Target, a resolvase from Alphaproteobacteria: MPVAVPVRLPAGMVEDAIVTEVRRILQTPEVVTRVLAALKRDQVSEAEAIAALHDFNTLWAQLFPLEQARIIQLLVRRVTVTAVGLEVDIRREGVAGVIREMIAPRDMEAAE

Starting antibody Fv, each chain numbered sequentially: VH: EVQLVESGGGLVQPGGSLRLSCATSGYSLFYYIIHWVRQAPGKGLEWVASIFDGDSNTNYNQRFKGRFTISLDKSKRTAYLQMNSLRAEDTAVYYCASGLFSFLAYWGQGTLVTVSS VL: DIQMTQSPSSLSASVGDRVTITCRASQSFSSVNDYYFHWYQQKPGKAPKVLISYAKRLRSGVPSRFSGSGSGTDFTLTISSLQPEDFATYYCQHAYDLPITFGQGTKVEIK

Here is the predicted structure of the unmutated complex.
Amino acid sequence: MPVAVPVRLPAGMVEDAIVTEVRRILQTPEVVTRVLAALKRDQVSEAEAIAALHDFNTLWAQLFPLEQARIIQLLVRRVTVTAVGLEVDIRREGVAGVIREMIAPRDMEAAE
Amino acid sequence: EVQLVESGGGLVQPGGSLRLSCATSGYSLFYYIIHWVRQAPGKGLEWVASIFDGDSNTNYNQRFKGRFTISLDKSKRTAYLQMNSLRAEDTAVYYCASGLFSFLAYWGQGTLVTVSS
Amino acid sequence: DIQMTQSPSSLSASVGDRVTITCRASQSFSSVNDYYFHWYQQKPGKAPKVLISYAKRLRSGVPSRFSGSGSGTDFTLTISSLQPEDFATYYCQHAYDLPITFGQGTKVEIK
């Protein structure tokens, strides 16, 4: 088994790789399952959560770099660099926050 | 469900002081920006101040320089706006608002401050 | 400071009309990505709510009759077919730099 060799990468390359991995993880069904309990009181369905994460994925490039950095800090608990790639531990509560914010509040203005 | 509830508004005489509260629930305060935005009767929206809990950074509209202070008590999940040396033109509904992004996703119902003799 | 000039200040229109509201920033703050503008709707007695973020991104749950466009210093909110529930005041907001500023508002009245 090859021993992982520490390789110093440019900071920008590491940040891009982390962002790419986070965006991949957020589109997996396992992430939605992990966060649905945190969204019960918001009455967010599984379909709505999936759609919100896809919407967030399209939003990413439009964020200020400072916004991007803040959101990564919210979403990522830990990053481990290994010889075979990145291992990213996601904050469940952070993902719930993003889902919640991508969904407009249920604002029933009819019939007042 | 995210909720923001303002309180502490009322009638105060010119030169007086008042502290507004914004009780928050339904999310962690970390990584959110909390703002105060006011609206004088019949007028538009005016940003007052903001606080980012992650690094305790505060920002103020310079129109209120030295008179207003924003703060945050994490244990109470409550943001505050301390208003001193109040003037008649400070009469407004004061909203707290918050979000993760540069738009203000969540708003409270507002609390009315009236500065009058 | 970036000033936001919104036009018109008010308008009156019939159900089904197309409504256009414009917002002009006093200076451009990005020649490539001039989309740090947001549009809000405020109904009487209620807090504002965001309809469109980053110039043209329609918030989930907001009716598709609302759209945003623009670049540089000029941005437009359009309601393609006005409905009775669209009676409100609309505000633009920039968030590129401090202080955050709003347009003065456009009141939409439905006959």
């Amino acid at each position: 088994m090859p021993v992982a060799v520490p390789v110093r990468l440019p900071a920008g390359m590491v940040e891009d790789a982390i962002v790419t991995e986070v965006r991949r993880i957020l589109q997996t069904p396992e992430v939605v399952t992990r966060v649905l309990a945190a969204l019960k009181r918001d009455q967010v369905s599984e379909a709505e959560a999936i759609a919100a994460l896809h919407d967030f994925n399209t939003l990413w490039a439009q964020l200020f770099p400072l916004e991007q950095a803040r959101i990564i800090q919210l979403l990522v608990r830990r990053v481990t660099v290994t010889a075979v790639g990145l291992e990213v531990d996601i904050r469940r509560e952070g993902v719930a926050g993003v889902i919640r914010e991508m969904i407009a509040p249920r604002d029933m203005e009819a019939a007042e | 469900e995210v909720q923001l509830v303002e309180s502490g508004g009322g009638l105060v005489q010119p030169g007086g002081s008042l502290r507004l509260s914004c009780a928050t629930s339904g999310y962690s305060l970390f990584y959110y920006i909390i703002h105060w935005v006011r609206q004088a009767p019949g007028k538009g929206l005016e940003w007052v101040a903001s606080i980012f809990d992650g690094d305790s950074n505060t920002n103020y509209n310079q129109r209120f320089k030295g008179r207003f202070t924003i703060s945050l008590d994490k244990s109470k999940r409550t943001a505050y706006l301390q208003m001193n040396s109040l003037r008649a033109e400070d009469t407004a509904v004061y909203y707290c608002a918050s979000g993760l992004f540069s738009f203000l996703a969540y708003w409270g119902q507002g609390t009315l401050v009236t500065v009058s003799s | 400071d970036i000033q936001m000039t919104q036009s018109p200040s008010s308008l009156s229109a019939s159900v089904g009309d197309r409504v256009t509201i414009t917002c002009r920033a006093s200076q451009s703050f990005s020649s490539v990505n001039d989309y740090y503008f947001h549009w809000y709707q405020q109904k009487p007695g209620k807090a504002p709510k965001v309809l469109i973020s980053y110039a043209k991104r329609l918030r989930s749950g907001v009716p598709s009759r609302f759209s945003g466009s623009g670049s540089g210093t000029d941005f437009t909110l359009t309601i393609s077919s006005l409905q009775p529930e669209d009676f409100a005041t609309y505000y633009c907001q920039h968030a590129y730099d401090l202080p955050i500023t709003f347009g003065q508002g456009t009141k939409v009245e439905i006959k």

All structures and binding outcomes here were computed, not measured.

## Trial 1: Two tyrosines

Heavy-chain Y27F was paired with light-chain Y96V. Y27 had grazed target R100, and Y96 had rested against target F64. The pair was expected to weaken the complex greatly, so the starting design remained the incumbent. No reliable binding arrangement emerged, leaving the cause unclear.

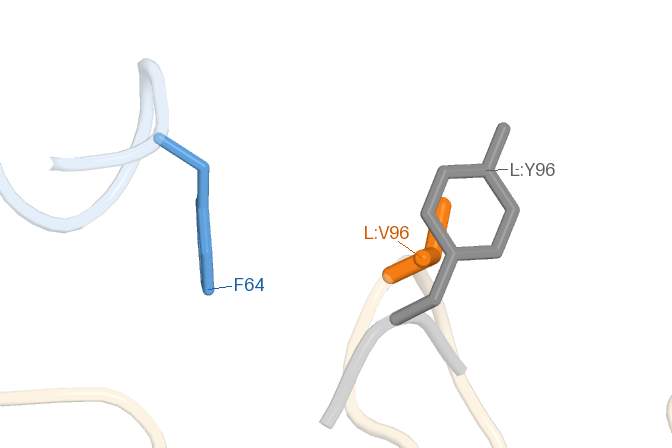
Light-chain Y96V beside target F64, with the old side chain gray, the new one orange and the target blue. These views use one predicted model apiece and draw its polar contacts as dashes; the text follows the consensus of the predictions, so the two can differ.

## Trial 2: A CDR-H2 aspartate

Heavy-chain D53T removed a charge that had no lasting target contact. The predicted outcome was a more stable complex, and D53T was kept. T53 made no steady contact either, but heavy-chain S28 met target E93, and target R70 exchanged a hydrogen bond with heavy-chain L100 for one with heavy-chain Y31. The benefit was probably indirect.

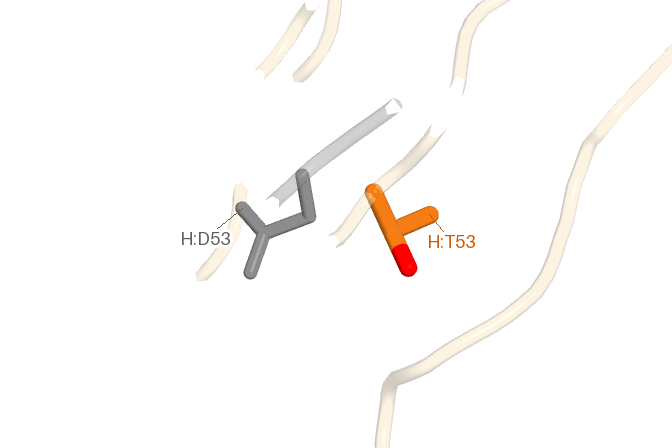
Heavy-chain D53T, with no target residue near enough to draw.

## Trial 3: A CDR-H1 leucine

Heavy-chain L29F enlarged a residue lying against target R91 and E93. Affinity was estimated to be close to the incumbent's, and leucine stayed. F29 lost both contacts, while target R70 traded heavy-chain Y31 for heavy-chain I33 and L100. The gains and losses may have cancelled.

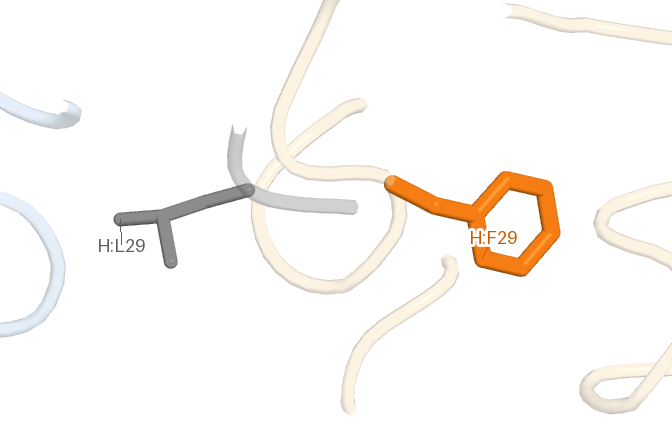
Heavy-chain L29F, with the old binder overlaid on the new pose.

## Trial 4: CDR-H3 and CDR-L2

Heavy-chain A105S accompanied light-chain R59L. A105 had brushed target E101 and P105; R59 had touched target A104 and hydrogen-bonded to the backbone of E101 and I103. The mutations were expected to strengthen the complex, and both were kept. S105 hydrogen-bonded to E101, L59 still touched A104, and light-chain S60 gained a backbone bond to target M102. The new bonds plausibly helped, though neither mutation was isolated.

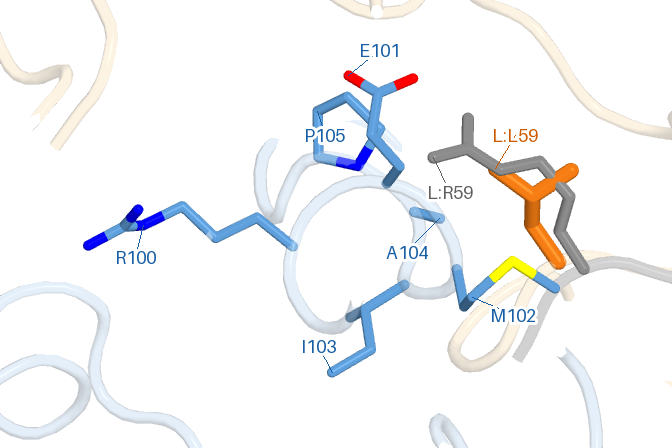
Light-chain R59L beside target R100 through P105.

## Trial 5: Two CDR-L1 positions

Light-chain V32P and Y35R came together. V32 had no steady target partner, while Y35 had leaned on target Q62. The computed outcome was destabilization, and the incumbent stood. R35 only skimmed Q62, and light-chain Y36 lost its bond to that residue's backbone, suggesting that a ring fitted position 35 better.

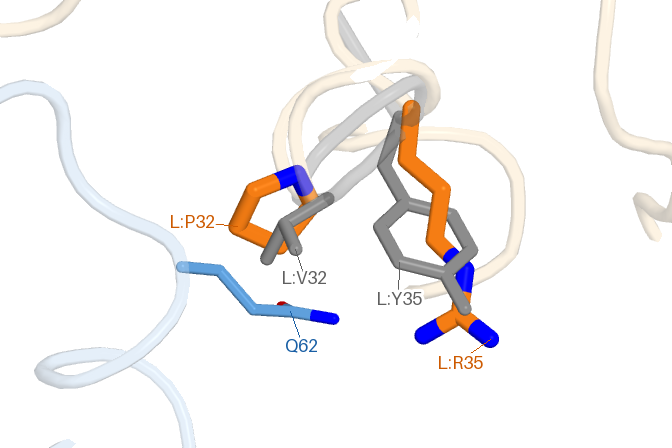
Light-chain Y35R and V32P with target Q62.

## Trial 6: Two aspartates

Heavy-chain D55S and light-chain D97E altered residues without persistent target contacts. Estimated affinity fell far below the incumbent's, and both were dropped. The variant could not be placed reliably on the target, so contacts offered no explanation.

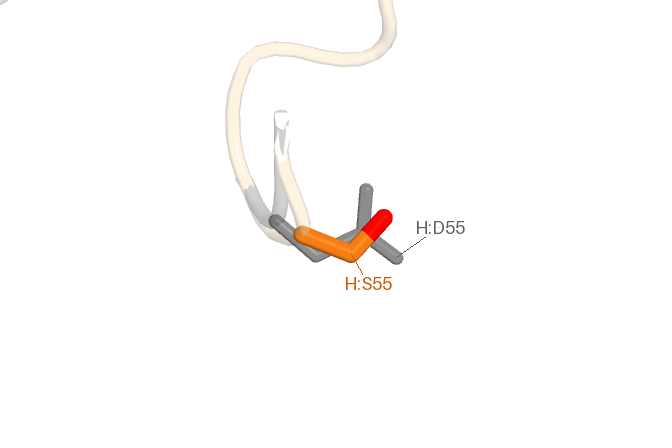
Heavy-chain D55S, overlaid on the earlier design's pose.

## Trial 7: Three aromatic residues

Heavy-chain F52D joined light-chain Y35H and Y36A. The old rings had touched target R70, Q62 and F64, respectively, with Y36 also bonding to Q62's backbone. The set was expected to weaken the complex and was discarded. D52 formed a salt bridge with R70, and H35 and A36 still touched Q62 and F64. However, position 36 lost its hydrogen bond and heavy-chain Y31 released R70, perhaps outweighing the new charge pair.

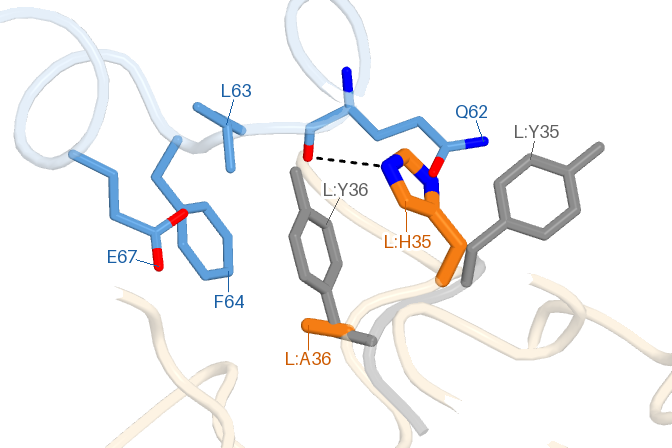
Light-chain Y36A and Y35H with target Q62, L63, F64 and E67.

## Trial 8: CDR-H1 and CDR-L3

Heavy-chain S28T was combined with light-chain D97E. S28 had touched target E93; D97 had no regular partner. The predicted outcome was severe destabilization, and neither was kept. T28 hydrogen-bonded to target R100, but the binder shifted, moving heavy-chain L29 from target R91 and E93 to L74 and G97. That displacement may have cost more than the bond supplied.

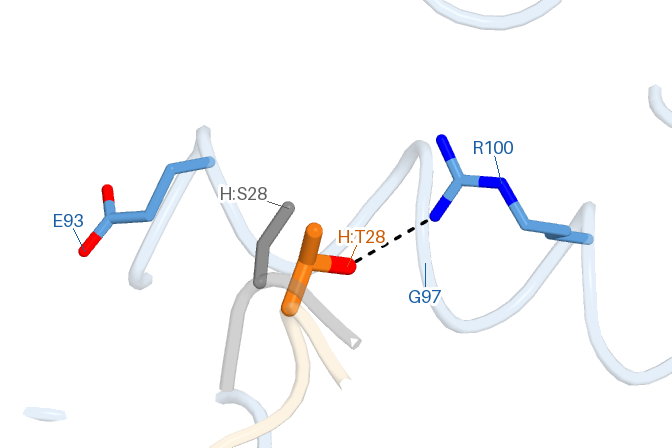
Heavy-chain S28T with target E93, G97 and R100.

## Trial 9: CDR-L1 and CDR-L3

Light-chain Y35R and D97E replaced the ring against target Q62 and the unengaged aspartate. Affinity was estimated to be lower than that of the incumbent, which stayed. R35 reached Q62, and E97 remained unengaged. As in trial 5, light-chain Y36 lost its Q62 bond and heavy-chain F101 left target F56, implicating the shared Y35R without clearing D97E.

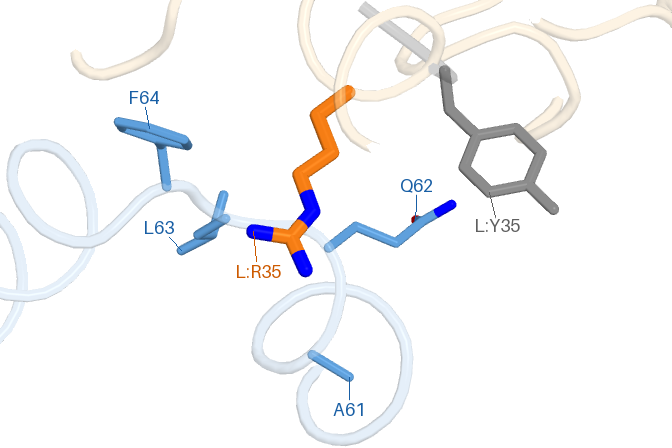
Light-chain Y35R beside target A61 through F64.

## Trial 10: Three loops

Heavy-chain I33L and G54N came with light-chain Y96S. I33 had grazed target R70, G54 had no steady contact, and Y96 had lain against target F64. The trio was expected to strengthen the complex and was carried forward. L33 still grazed R70, N54 found no partner, S96 only brushed F64, and heavy-chain Y31 let go of R70. These contacts did not explain the gain.

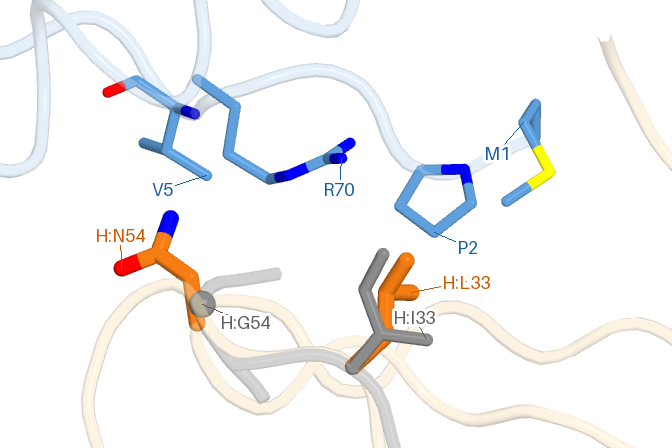
Heavy-chain I33L and G54N with target M1, P2, V5 and R70.

## Trial 11: Proline in CDR-L1

Light-chain V32P was tried alone, at a position without stable target contact. The computed outcome was an essentially unchanged complex, so valine stayed. No contacts changed, which pointed further toward Y35R as the liability in trial 5.

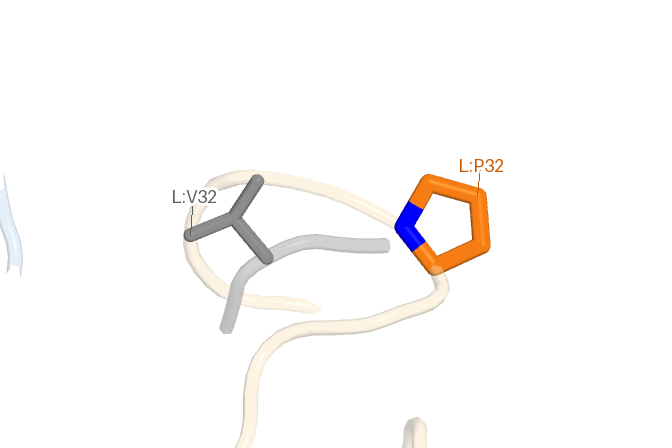
Light-chain V32P, with the old binder overlaid on the new pose.

## Trial 12: A CDR-H3 serine

Heavy-chain S105N replaced the hydroxyl bonded to target E101 with a larger amide. Affinity was estimated to be far lower than the incumbent's, and serine was retained. No dependable pose emerged. Since alanine and serine had both been accommodated, the site probably lacked room for asparagine.

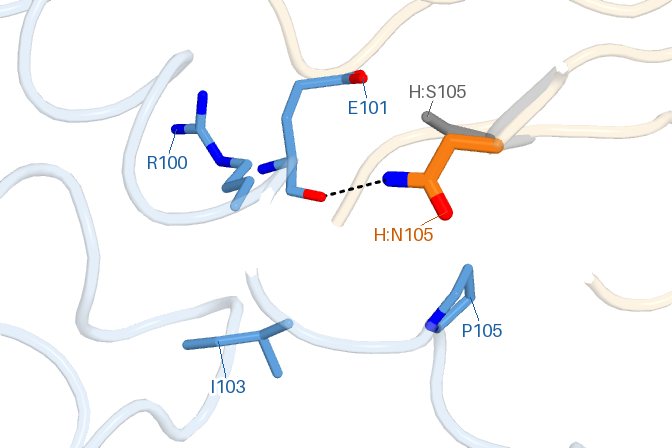
Heavy-chain S105N with target R100, E101, I103 and P105.

## Trial 13: Phenylalanine in CDR-H1

Heavy-chain L33F enlarged a side chain that had scarcely reached target R70. It was expected to leave the complex about as stable and was not adopted. F33 settled against R70, but heavy-chain S102 lost its backbone bond to target E67, possibly an even trade.

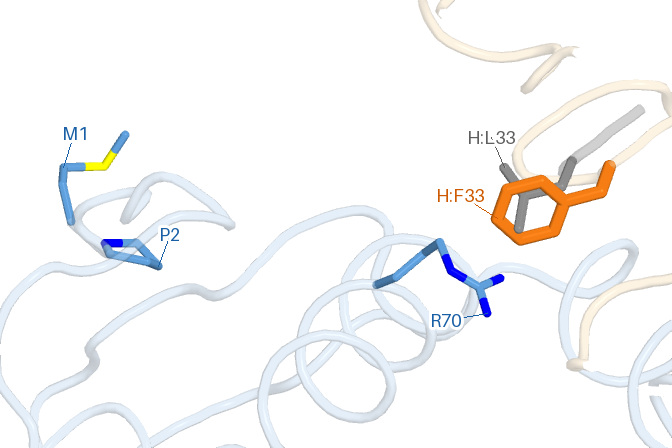
Heavy-chain L33F with target M1, P2 and R70.

## Trial 14: CDR-H2 and CDR-L1

Heavy-chain F52S and light-chain Y36H replaced rings resting on target R70 and F64, respectively. The predicted outcome was stabilization, making this variant the incumbent. S52 made no steady contact, while H36 kept F64 and hydrogen-bonded to target E67, which lost its bond to the heavy-chain S102 backbone. Light-chain D34 also reached F64, and heavy-chain Y31 bonded to R70. Histidine's polar ring may have suited this aromatic and acidic patch, though F52S could have contributed.

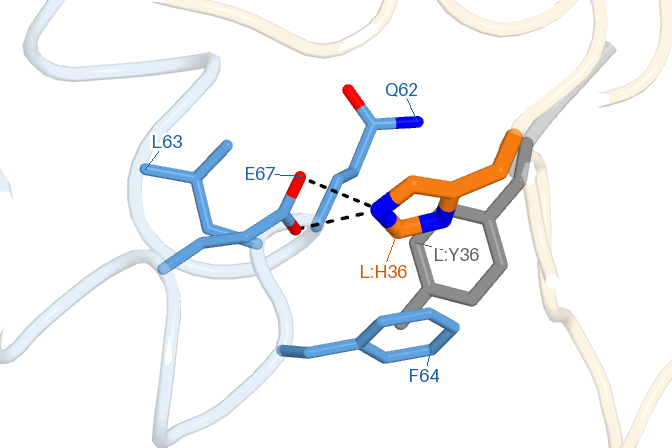
Light-chain Y36H with target Q62, L63, F64 and E67.

## Trial 15: A CDR-L1 histidine

Light-chain H36L put a nonpolar side chain where histidine had engaged target F64 and E67. Estimated affinity was lower than the incumbent's, so histidine stayed. L36 kept F64 but lost E67, and light-chain D34 left F64. Heavy-chain S102 regained its E67 bond, apparently too little to replace histidine's contribution.

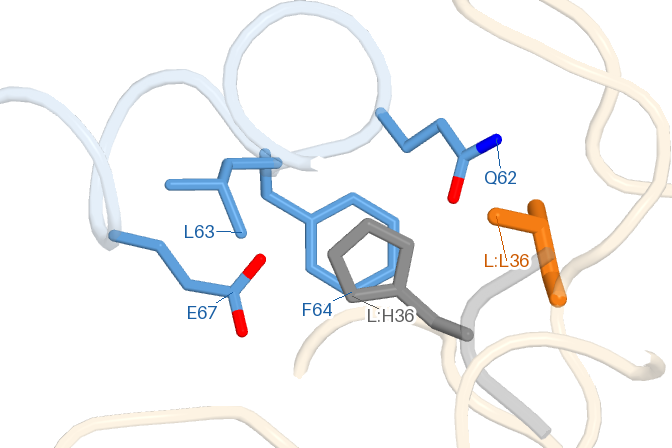
Light-chain H36L with target Q62, L63, F64 and E67.

## Trial 16: Two tyrosines and a serine

Heavy-chain Y31N and Y106P accompanied light-chain S96R. Y31 had engaged target R70, Q73 and L74, Y106 had touched and hydrogen-bonded to target E101, and S96 had brushed target F64. The set was expected to weaken the complex greatly and was rejected. N31 bonded to Q73 and R96 lay against F64, but P106 lost E101, as did the backbone of heavy-chain L100. Proline may have distorted CDR-H3, although it was not tested alone.

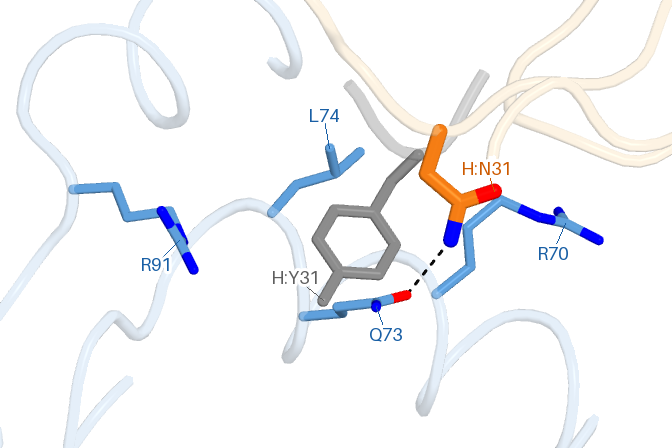
Heavy-chain Y31N with target R70, Q73, L74 and R91.

## The resulting design

The best design came from trial 14, with predicted binding far better than at the start. It carried heavy-chain I33L, F52S, D53T, G54N and A105S, plus light-chain Y36H, R59L and Y96S.

Final sequence: VH: EVQLVESGGGLVQPGGSLRLSCATSGYSLFYYLIHWVRQAPGKGLEWVASISTNDSNTNYNQRFKGRFTISLDKSKRTAYLQMNSLRAEDTAVYYCASGLFSFLSYWGQGTLVTVSS VL: DIQMTQSPSSLSASVGDRVTITCRASQSFSSVNDYHFHWYQQKPGKAPKVLISYAKRLLSGVPSRFSGSGSGTDFTLTISSLQPEDFATYYCQHASDLPITFGQGTKVEIK

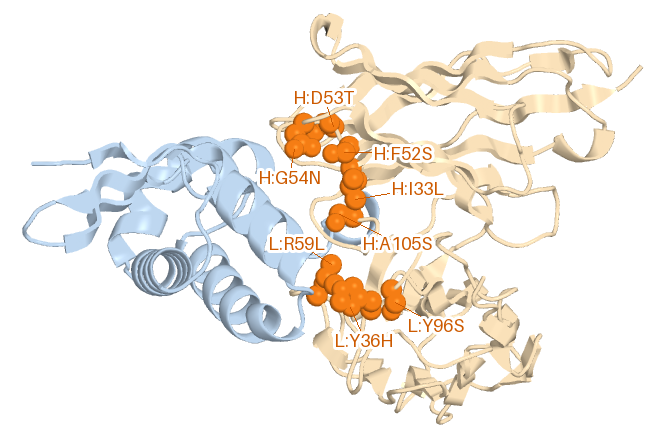
The whole final complex, with the target pale blue, the binder pale orange and mutated side chains as orange spheres.

## What the predictions favored

The modelled interface centered on two hydrophobic heavy-chain residues, neither of them mutated. F101 lay against target F56, L59, L63, I71 and M102, and L100 against target L74, G97 and V98. Beside them, the predictions favored hydroxyl donors for target E101: a small serine at heavy-chain 105 and tyrosine at 106.

On the light chain, they favored a ring at 35 against target Q62 and histidine at 36 spanning target F64 and E67. Three unvaried light-chain residues completed the surface: aromatic Y54 on target L59 and L63, positive R57 paired with target D55, and S60 bonding backbone to backbone with target M102 and A104.

The predictions argued against asparagine at heavy-chain 105 and leucine at light-chain 36. Light-chain Y35R and D97E and heavy-chain Y106P were also suspect, though seen only in combinations. A new salt bridge or hydrogen bond did not ensure better predicted binding when existing contacts were disturbed.